Point mutations in a minibinder against ribosomal protein uL23

The target is large ribosomal subunit protein uL23.

Target sequence: MAKENDKKAEEKTKLPAKEAKPKEVKSAKPAKKKQEKEIPKADAKAVSDAFDIVKFVLMTEKSIRMVESQNKLVFIVNRSSKRNQIRKSIEHAFGSPVSGISIVIDQSGRKKAFVKFSNPGAAGDIAIKLGVI

Starting minibinder: EEEEEEEEEELEEELLEEMMEEIEEMYREIMGEEIPEELKKKIKRRFKKMREDLGEPVSYSELAFYFYNFINYIKQLLLQLKRRRNQ

The two are predicted to dock like this:
């Protein structure tokens, strides 16, 4: 019987927290749907359009260092996206004004957007929200 | 002969299912309605293409990390959408 039942003591199930989400606790607060009855599809489309531009956040050591040193985040974006589309998507997603965007196409053909934020420390706050740091 | 690949593929499918379930729950919690099927399919397609979009091989743990970062990005989009609706 010594099967080392203690192997799960360290991982403690980092993932199961979501399936243990109580299903009935939701009844406590149906945030008034403020006329969502009118355009529920518009909300889904806005989300879909916004994340069509951003593919993911680049998480190399160099790009993460830019967060602290330059208040910048590096995003891999859709090749067809333009500077204004990228700025709007980022500002929409995080609610932080962007002061500048530099665009580079790397050797593998990925479009990189180096996004500098206007507010000091904003890139760090956003990196924490994304789980990059 | 392909047991190693079968196990990794099965783990990635389980990861995908877990991420989709988390997104559905998150969307419901934030927006107060079920996620539209078209948006759900689009997100699932993005997850399936994640390795291709990364452009280099990544481990299962790294892939899961990128999935979670993408979910957090969607979460921020939804939260901002809700704030504008409440103003």
């Amino acid at each position: 019987m010594a099967k080392e039942n203690d192997k799960k003591a360290e991982e403690k199930t980092k993932l199961p927290a979501k399936e243990a989400k109580p299903k009935e606790v939701k009844s406590a607060k149906p945030a008034k749907k403020k006329q969502e009855k009118e355009i529920p599809k518009a909300d889904a489309k806005a989300v879909s359009d916004a994340f069509d531009i951003v593919k993911f956040v680049l998480m190399t050591e160099k790009s993460i260092r830019m967060v602290e040193s330059q208040n910048k985040l590096v995003f891999i974006v859709n090749r067809s996206s333009k500077r204004n589309q990228i700025r709007k998507s980022i500002e929409h997603a995080f609610g932080s004004p962007v002061s500048g965007i530099s665009i580079v196409i790397d050797q593998s053909g990925r479009k990189k957007a180096f996004v500098k934020f206007s507010n000091p420390g904003a890139a760090g706050d956003i990196a924490i929200k994304l789980g990059v740091i | 002969e392909e047991e190693e690949e079968e196990e990794e593929e099965e783990l990635e499918e389980e990861l995908l299912e877990e991420m989709m379930e988390e997104i559905e729950e998150m969307y419901r919690e934030i927006m107060g309605e079920e996620i539209p099927e078209e948006l759900k399919k689009k997100i699932k397609r993005r997850f399936k293409k994640m390795r291709e979009d990364l452009g280099e091989p990544v481990s299962y743990s790294e892939l899961a990390f990128y999935f979670y970062n993408f979910i957090n990005y969607i979460k921020q989009l939804l939260l901002q959408l809700k704030r504008r609706r409440n103003q």

Every structure and outcome here is a computed prediction, not something measured at the bench.

Round 1 is Q76M. Swapped into the starting design, the change is predicted to leave binding about the same. Gln76, on the binder's third helix, lies against the target's Phe94 and Lys129. Methionine keeps both and reaches Leu130 as the binder shifts position, but the extra hydrophobic contact brings no clear benefit. The starting design remains the running best.

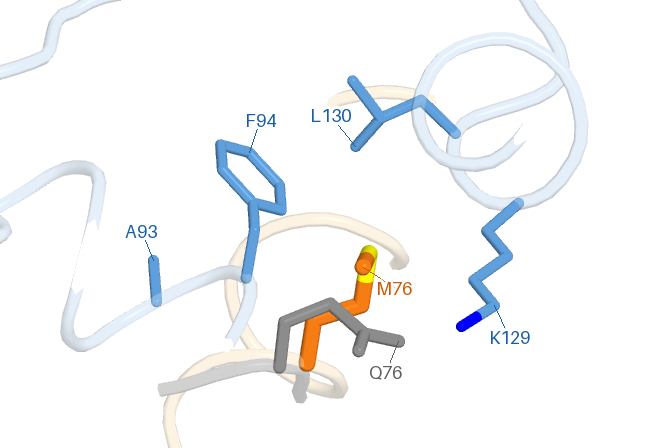
Q76M near target Ala93, Phe94, Lys129 and Leu130, with the old side chain gray, the new one orange and target residues blue. Throughout, dashed lines are the polar contacts of just the one model drawn; the text counts only contacts that most of the models share.

In round 2, the E18W variant should bind far less tightly than the running best. Glu18, on the binder's first helix, has no steady contact with the target, and with tryptophan there the binder can't be placed confidently. Lost contacts don't explain this, though trading a charge for a bulky ring might disturb the binder itself. The mutation is dropped.

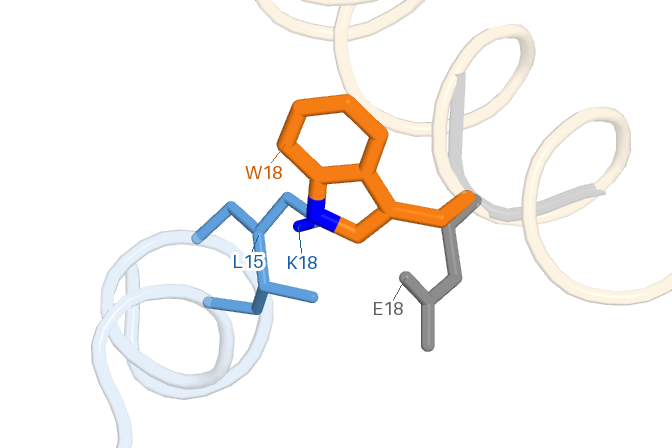
E18W laid onto the earlier design's position, near target Leu15 and Lys18.

Introduce Q76E in round 3 and what you get is no real shift in predicted binding. The binder moves, yet glutamate touches the same target residues as glutamine, Phe94 and Lys129, and forms no salt bridge with the lysine. With amide, thioether and acid all faring alike, the position seems tolerant. Gln76 stays.

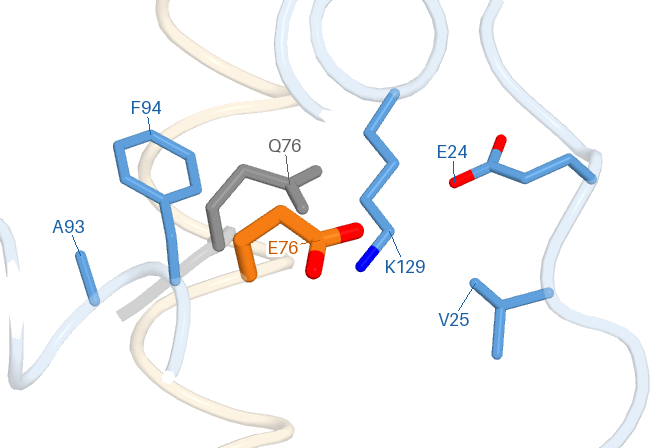
Q76E with target Ala93, Phe94 and Lys129, plus Glu24 and Val25.

Once Y66V/R85N is made in round 4, the modelled interaction is badly undermined. Both sites are on the binder's third helix: Tyr66 covers the target's Phe56 and Met59, while Arg85 touches its Ile39 and forms a salt bridge with Asp43. The variant has no reliable docked arrangement. Valine probably can't span that hydrophobic patch, and asparagine lacks the charge, but either could be responsible. Neither is kept.

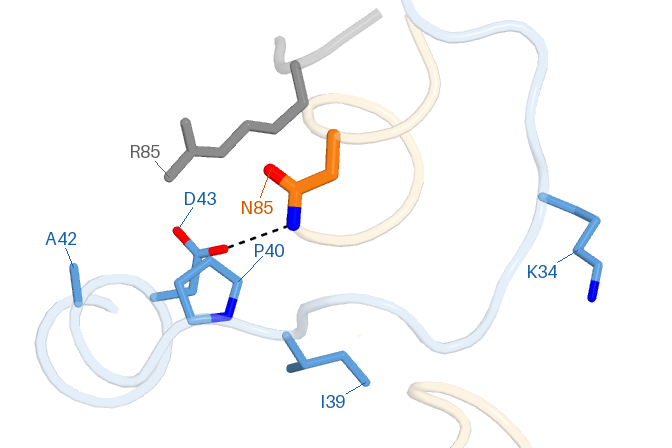
R85N near target Ile39, Pro40, Ala42 and Asp43.

In round 5, the binder bearing E18Y/M50W/L77I is predicted to underperform the running best by a wide margin. Beforehand, Met50 on the second helix grazes the target's Phe56, and Leu77 on the third sits against its Ala50, Phe51 and Ala93. Afterward, the binder's placement is uncertain. Another aromatic at position 18 is a suspect, given round 2, but the three mutations can't be separated here. The set is discarded.

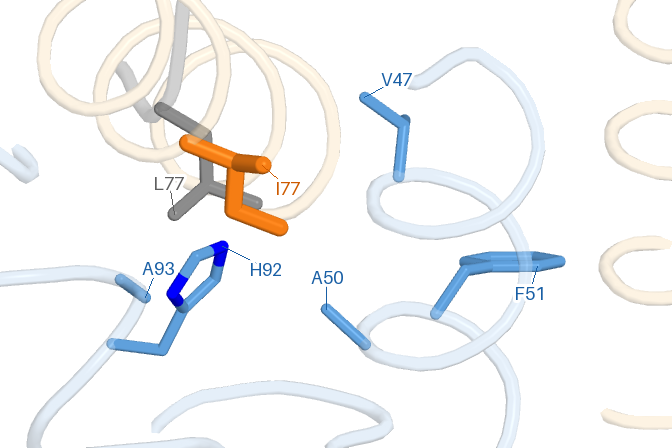
L77I among target Val47, Ala50, Phe51, His92 and Ala93.

For the binder carrying N69A in round 6, predicted association is favored over the running best. Asn69, on the third helix, rests against the target's Met59. Alanine only brushes Met59, Leu130 and Val132, and the salt bridge from binder Asp53 to target Lys55 disappears. The gain may come from removing a polar amide from greasy surroundings, and alanine also suits a helix. N69A is carried forward.

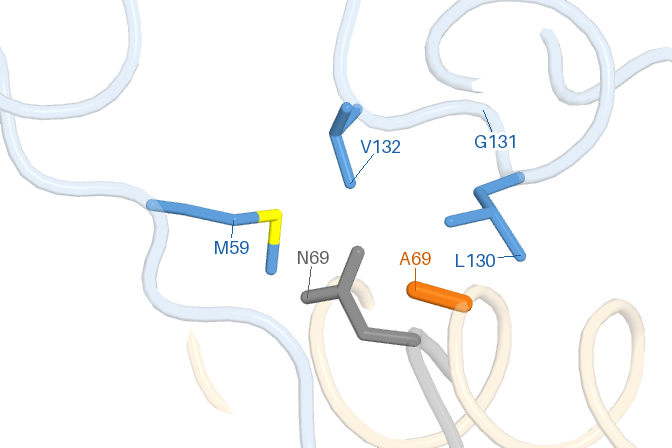
N69A beside target Met59, Leu130, Gly131 and Val132.

Round 7 is R46W, and swapped into the running best it is predicted to impair binding. Arg46, on the second helix, touches the target's Phe51 and hydrogen bonds to the backbone of Phe51 and Val54. Tryptophan keeps these and adds contact with Lys55, which regains its salt bridge to binder Asp53. However, binder Lys42 loses its salt bridge to target Asp52, and binder Leu54 loses its backbone hydrogen bond to target Arg110. The rigid ring may fit locally at its neighbors' expense, so Arg46 stays.

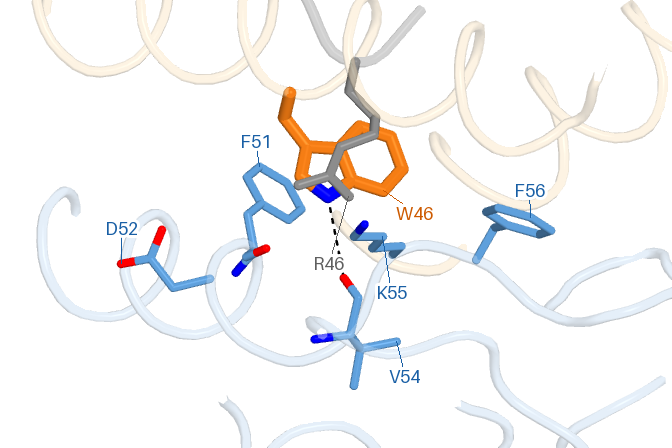
R46W alongside target Phe51, Asp52, Val54, Lys55 and Phe56.

In round 8, the L77I variant should bind more tightly than the running best. Leucine here contacts the target's Ala50 and Ala93, and isoleucine holds both while adding Val47. Branching closer to the backbone seems to fit this hydrophobic surface better, which also makes L77I an unlikely culprit in round 5. It joins the running best.

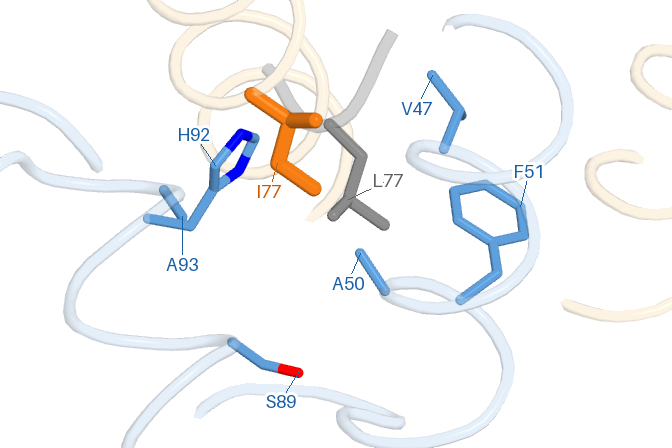
L77I with target Val47, Ala50, Phe51 and Ala93.

Introduce F65M in round 9 and predicted binding hardly moves. Phe65, on the third helix, only skims the target's Met59, and methionine does the same. So light a contact apparently doesn't need a ring. Phe65 is retained.

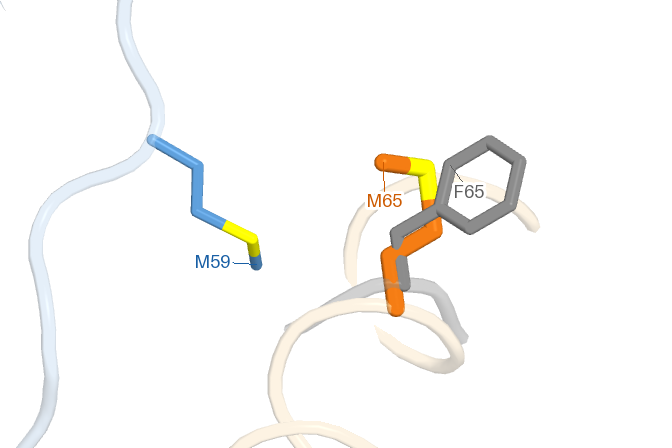
F65M next to target Met59.

Once E4S/F70L/Y73M is made in round 10, the modelled interaction is strengthened. Position 4, on the first helix, has no steady target contact either way. On the third helix, Leu70 keeps the target's Phe51 and trades Lys55 for Phe56. Met73 keeps Val54 and trades Ala93 and Phe94 for Phe51 and Leu130, while binder Leu78 picks up target Val47. Slimmer, more flexible side chains may settle around Phe51 better than rings do, though no single mutation can be credited. All three are kept.

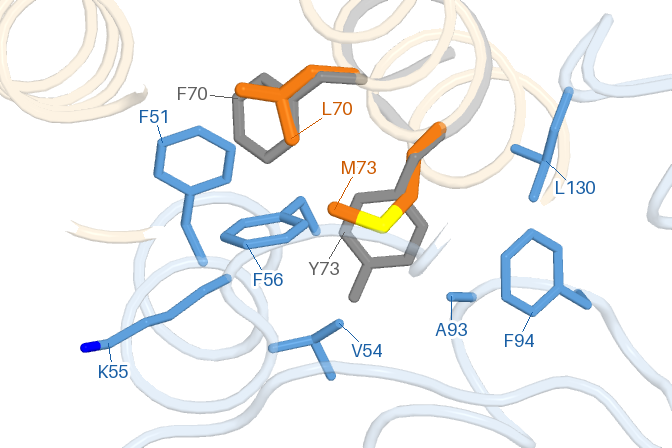
Y73M and F70L with target Phe51, Val54, Phe56, Phe94 and Leu130.

In round 11, the binder bearing E8F/M31L is predicted to outperform the running best. Both sites are on the first helix. Position 8 makes no steady target contact before or after, and Leu31 gives up the contact Met31 had with target Asp43. Binder Leu70 and Leu78 also let go of target Phe56 and Val47, respectively. The contacts don't account for the gain, but the pair carries forward.

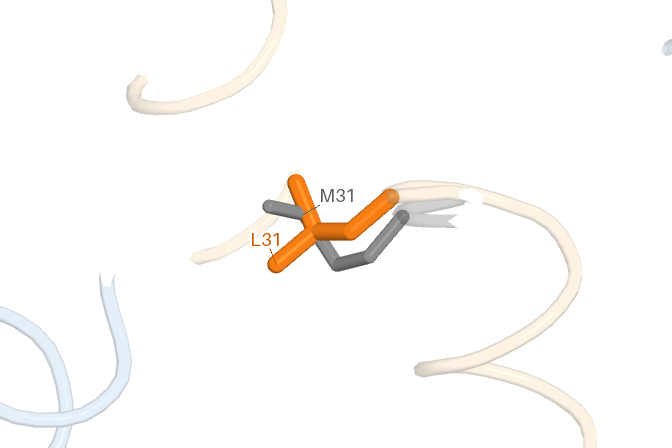
M31L, with the old binder laid onto the new position and no target residue close enough to draw.

For the binder carrying I43L in round 12, predicted association is favored over the running best. Either side chain, on the second helix, leans on the target's Phe51. With leucine, binder Met73 and Ile77 also engage that ring, and Lys42 gains a hydrogen bond to the backbone of target Ser48. Binder Arg46 loses its hydrogen bonds to the target backbone, so a snugger fit around Phe51 seems to outweigh them. This becomes the running best.

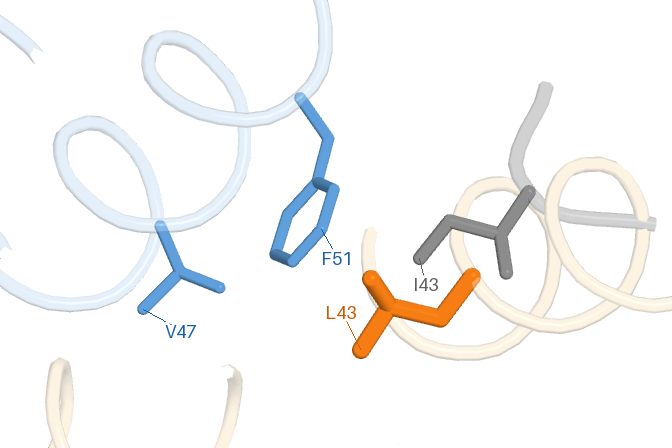
I43L near target Val47 and Phe51.

Round 13 is M19E/I74F/L81V, which is predicted to impair binding when swapped into the running best. Position 19, on the first helix, stays out of steady contact. On the third helix, Phe74 adds the target's Val47 to the Phe51 contact isoleucine had, while the shorter Val81 keeps Asp43 but loses Ala46. Binder Arg46 recovers backbone hydrogen bonds, yet Lys42 loses its packing against target Ser48 and its bond to that backbone. The helices may sit less well as a result. The set is dropped.

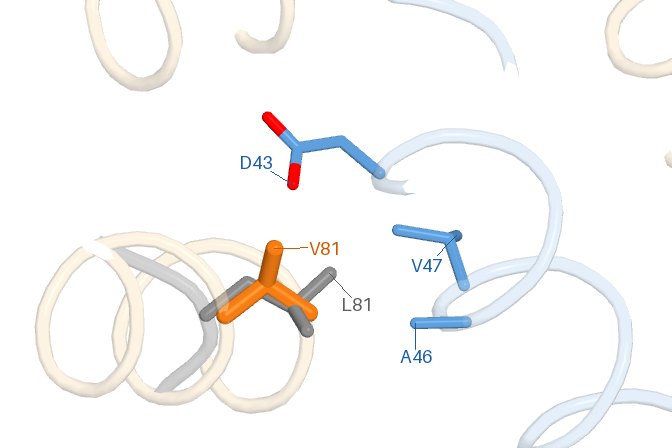
L81V near target Asp43, Ala46 and Val47, with the old binder laid onto the new position.

In round 14, the E14K variant should bind about as well as the running best. Neither residue at this first-helix site has a steady target contact, which probably explains why reversing the charge matters so little. Glu14 stays.

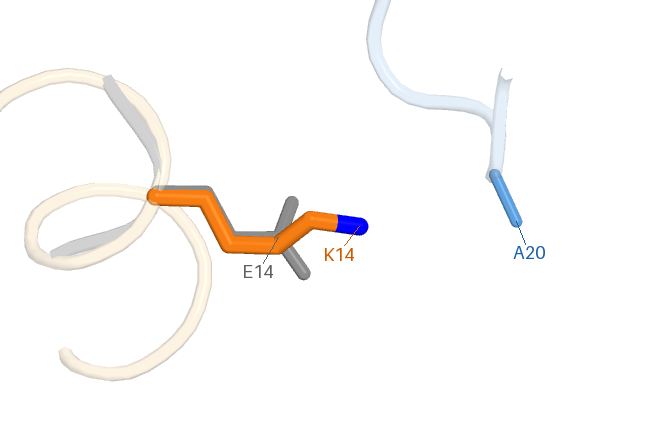
E14K near target Ala20, with the old binder laid onto the new position.

Introduce E18F in round 15 and what you get is a decline in predicted binding. Neither glutamate nor phenylalanine holds a contact with the target, so the interface offers no explanation. Still, every variant with an aromatic at binder position 18 has fared worse, hinting at an indirect effect. Glu18 is kept.

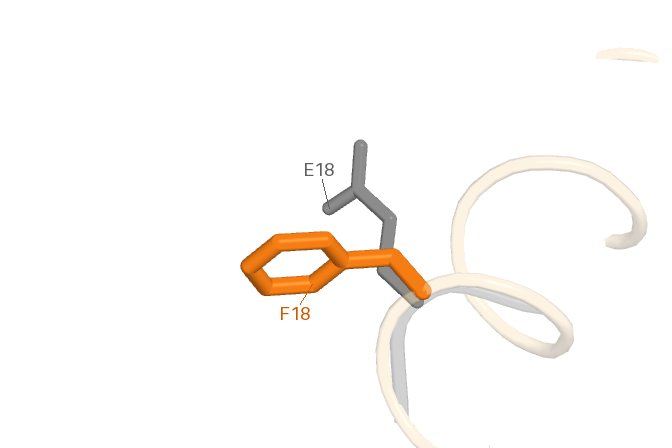
E18F, with no target residue close enough to draw.

Once I74F/Q76M/L81V is made in round 16, the modelled interaction is undermined. Phe74 again adds the target's Val47, and Met76 adds its Ile126 and Leu130. Val81 again loses target Ala46, binder Lys42 loosens its hold on Ser48, and binder Leu70 moves from Phe51 to Phe56. Q76M alone was neutral earlier, so suspicion falls on the I74F/L81V pair shared with round 13, without singling out either. None is kept.

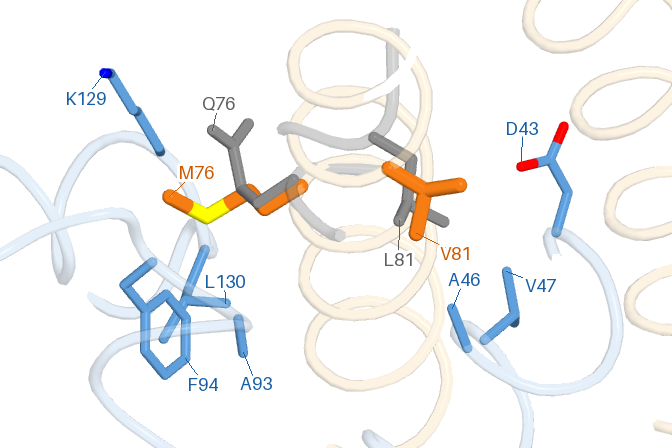
Q76M and L81V with target Asp43, Ala46, Phe94, Lys129 and Leu130.

In round 17, the binder bearing L31I/E33Q/K42Q is predicted to underperform the running best. Ile31 presses on the target's Asp43, which leucine only grazed, and Gln33, in a binder loop, newly reaches its Pro40. Gln42 still hydrogen bonds to target Ser48 but loses lysine's bond to that residue's backbone and its salt bridge to Asp52. Binder Arg46 takes over the bridge, while Ile77 leaves target Phe51. Losing the lysine is a plausible cause, though it isn't isolated. The set is discarded.

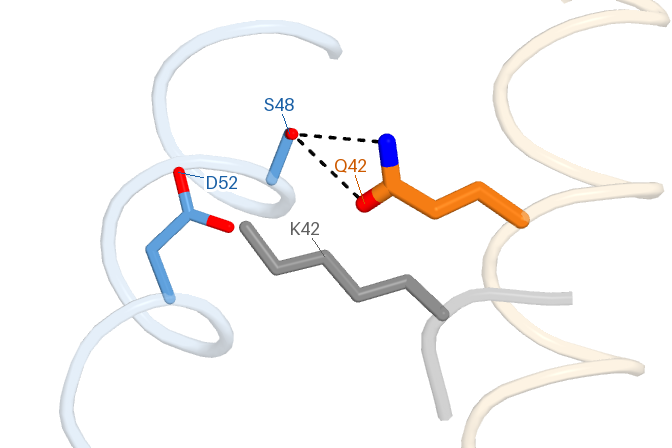
K42Q beside target Ser48 and Asp52.

The best design overall comes from round 12 and carries E4S/E8F/M31L/I43L/N69A/F70L/Y73M/L77I. It is predicted to bind far better than the start, with a confidently modelled interface.

Final minibinder: EEESEEEFEELEEELLEEMMEEIEEMYREILGEEIPEELKKKLKRRFKKMREDLGEPVSYSELAFYFYALINMIKQILLQLKRRRNQ

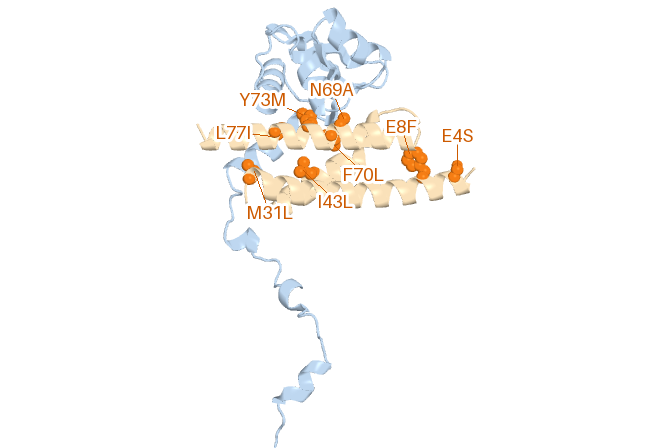
The whole final complex, with the target pale blue, the binder pale orange and side chains that differ from the start as orange spheres.

For this target, the predictions favor a binder whose second and third helices surround Phe51 with aliphatic side chains: Leu43, Leu70, Met73, Ile74 and Ile77. Shape matters, since swapping leucine and isoleucine helps in opposite directions at 43 and 77. Beside the target's Phe56 and Met59, the favored design has an aromatic at binder position 66, hydrophobic Met50 and Leu54, and a small alanine at 69.

Around that core, the predictions favor keeping binder Lys42 against target Ser48 and Asp52, Asp53 against Lys55, and Arg85 against Asp43, although none of these is tested alone. Binder positions 14, 65 and 76 tolerate the substitutions tried. The things to avoid are aromatics at 18, tryptophan at 46, I74F together with L81V, and shortening Tyr66 and Arg85 at once. Extra contacts are a poor guide by themselves, especially when the binder's other side chains lose their grip to make room.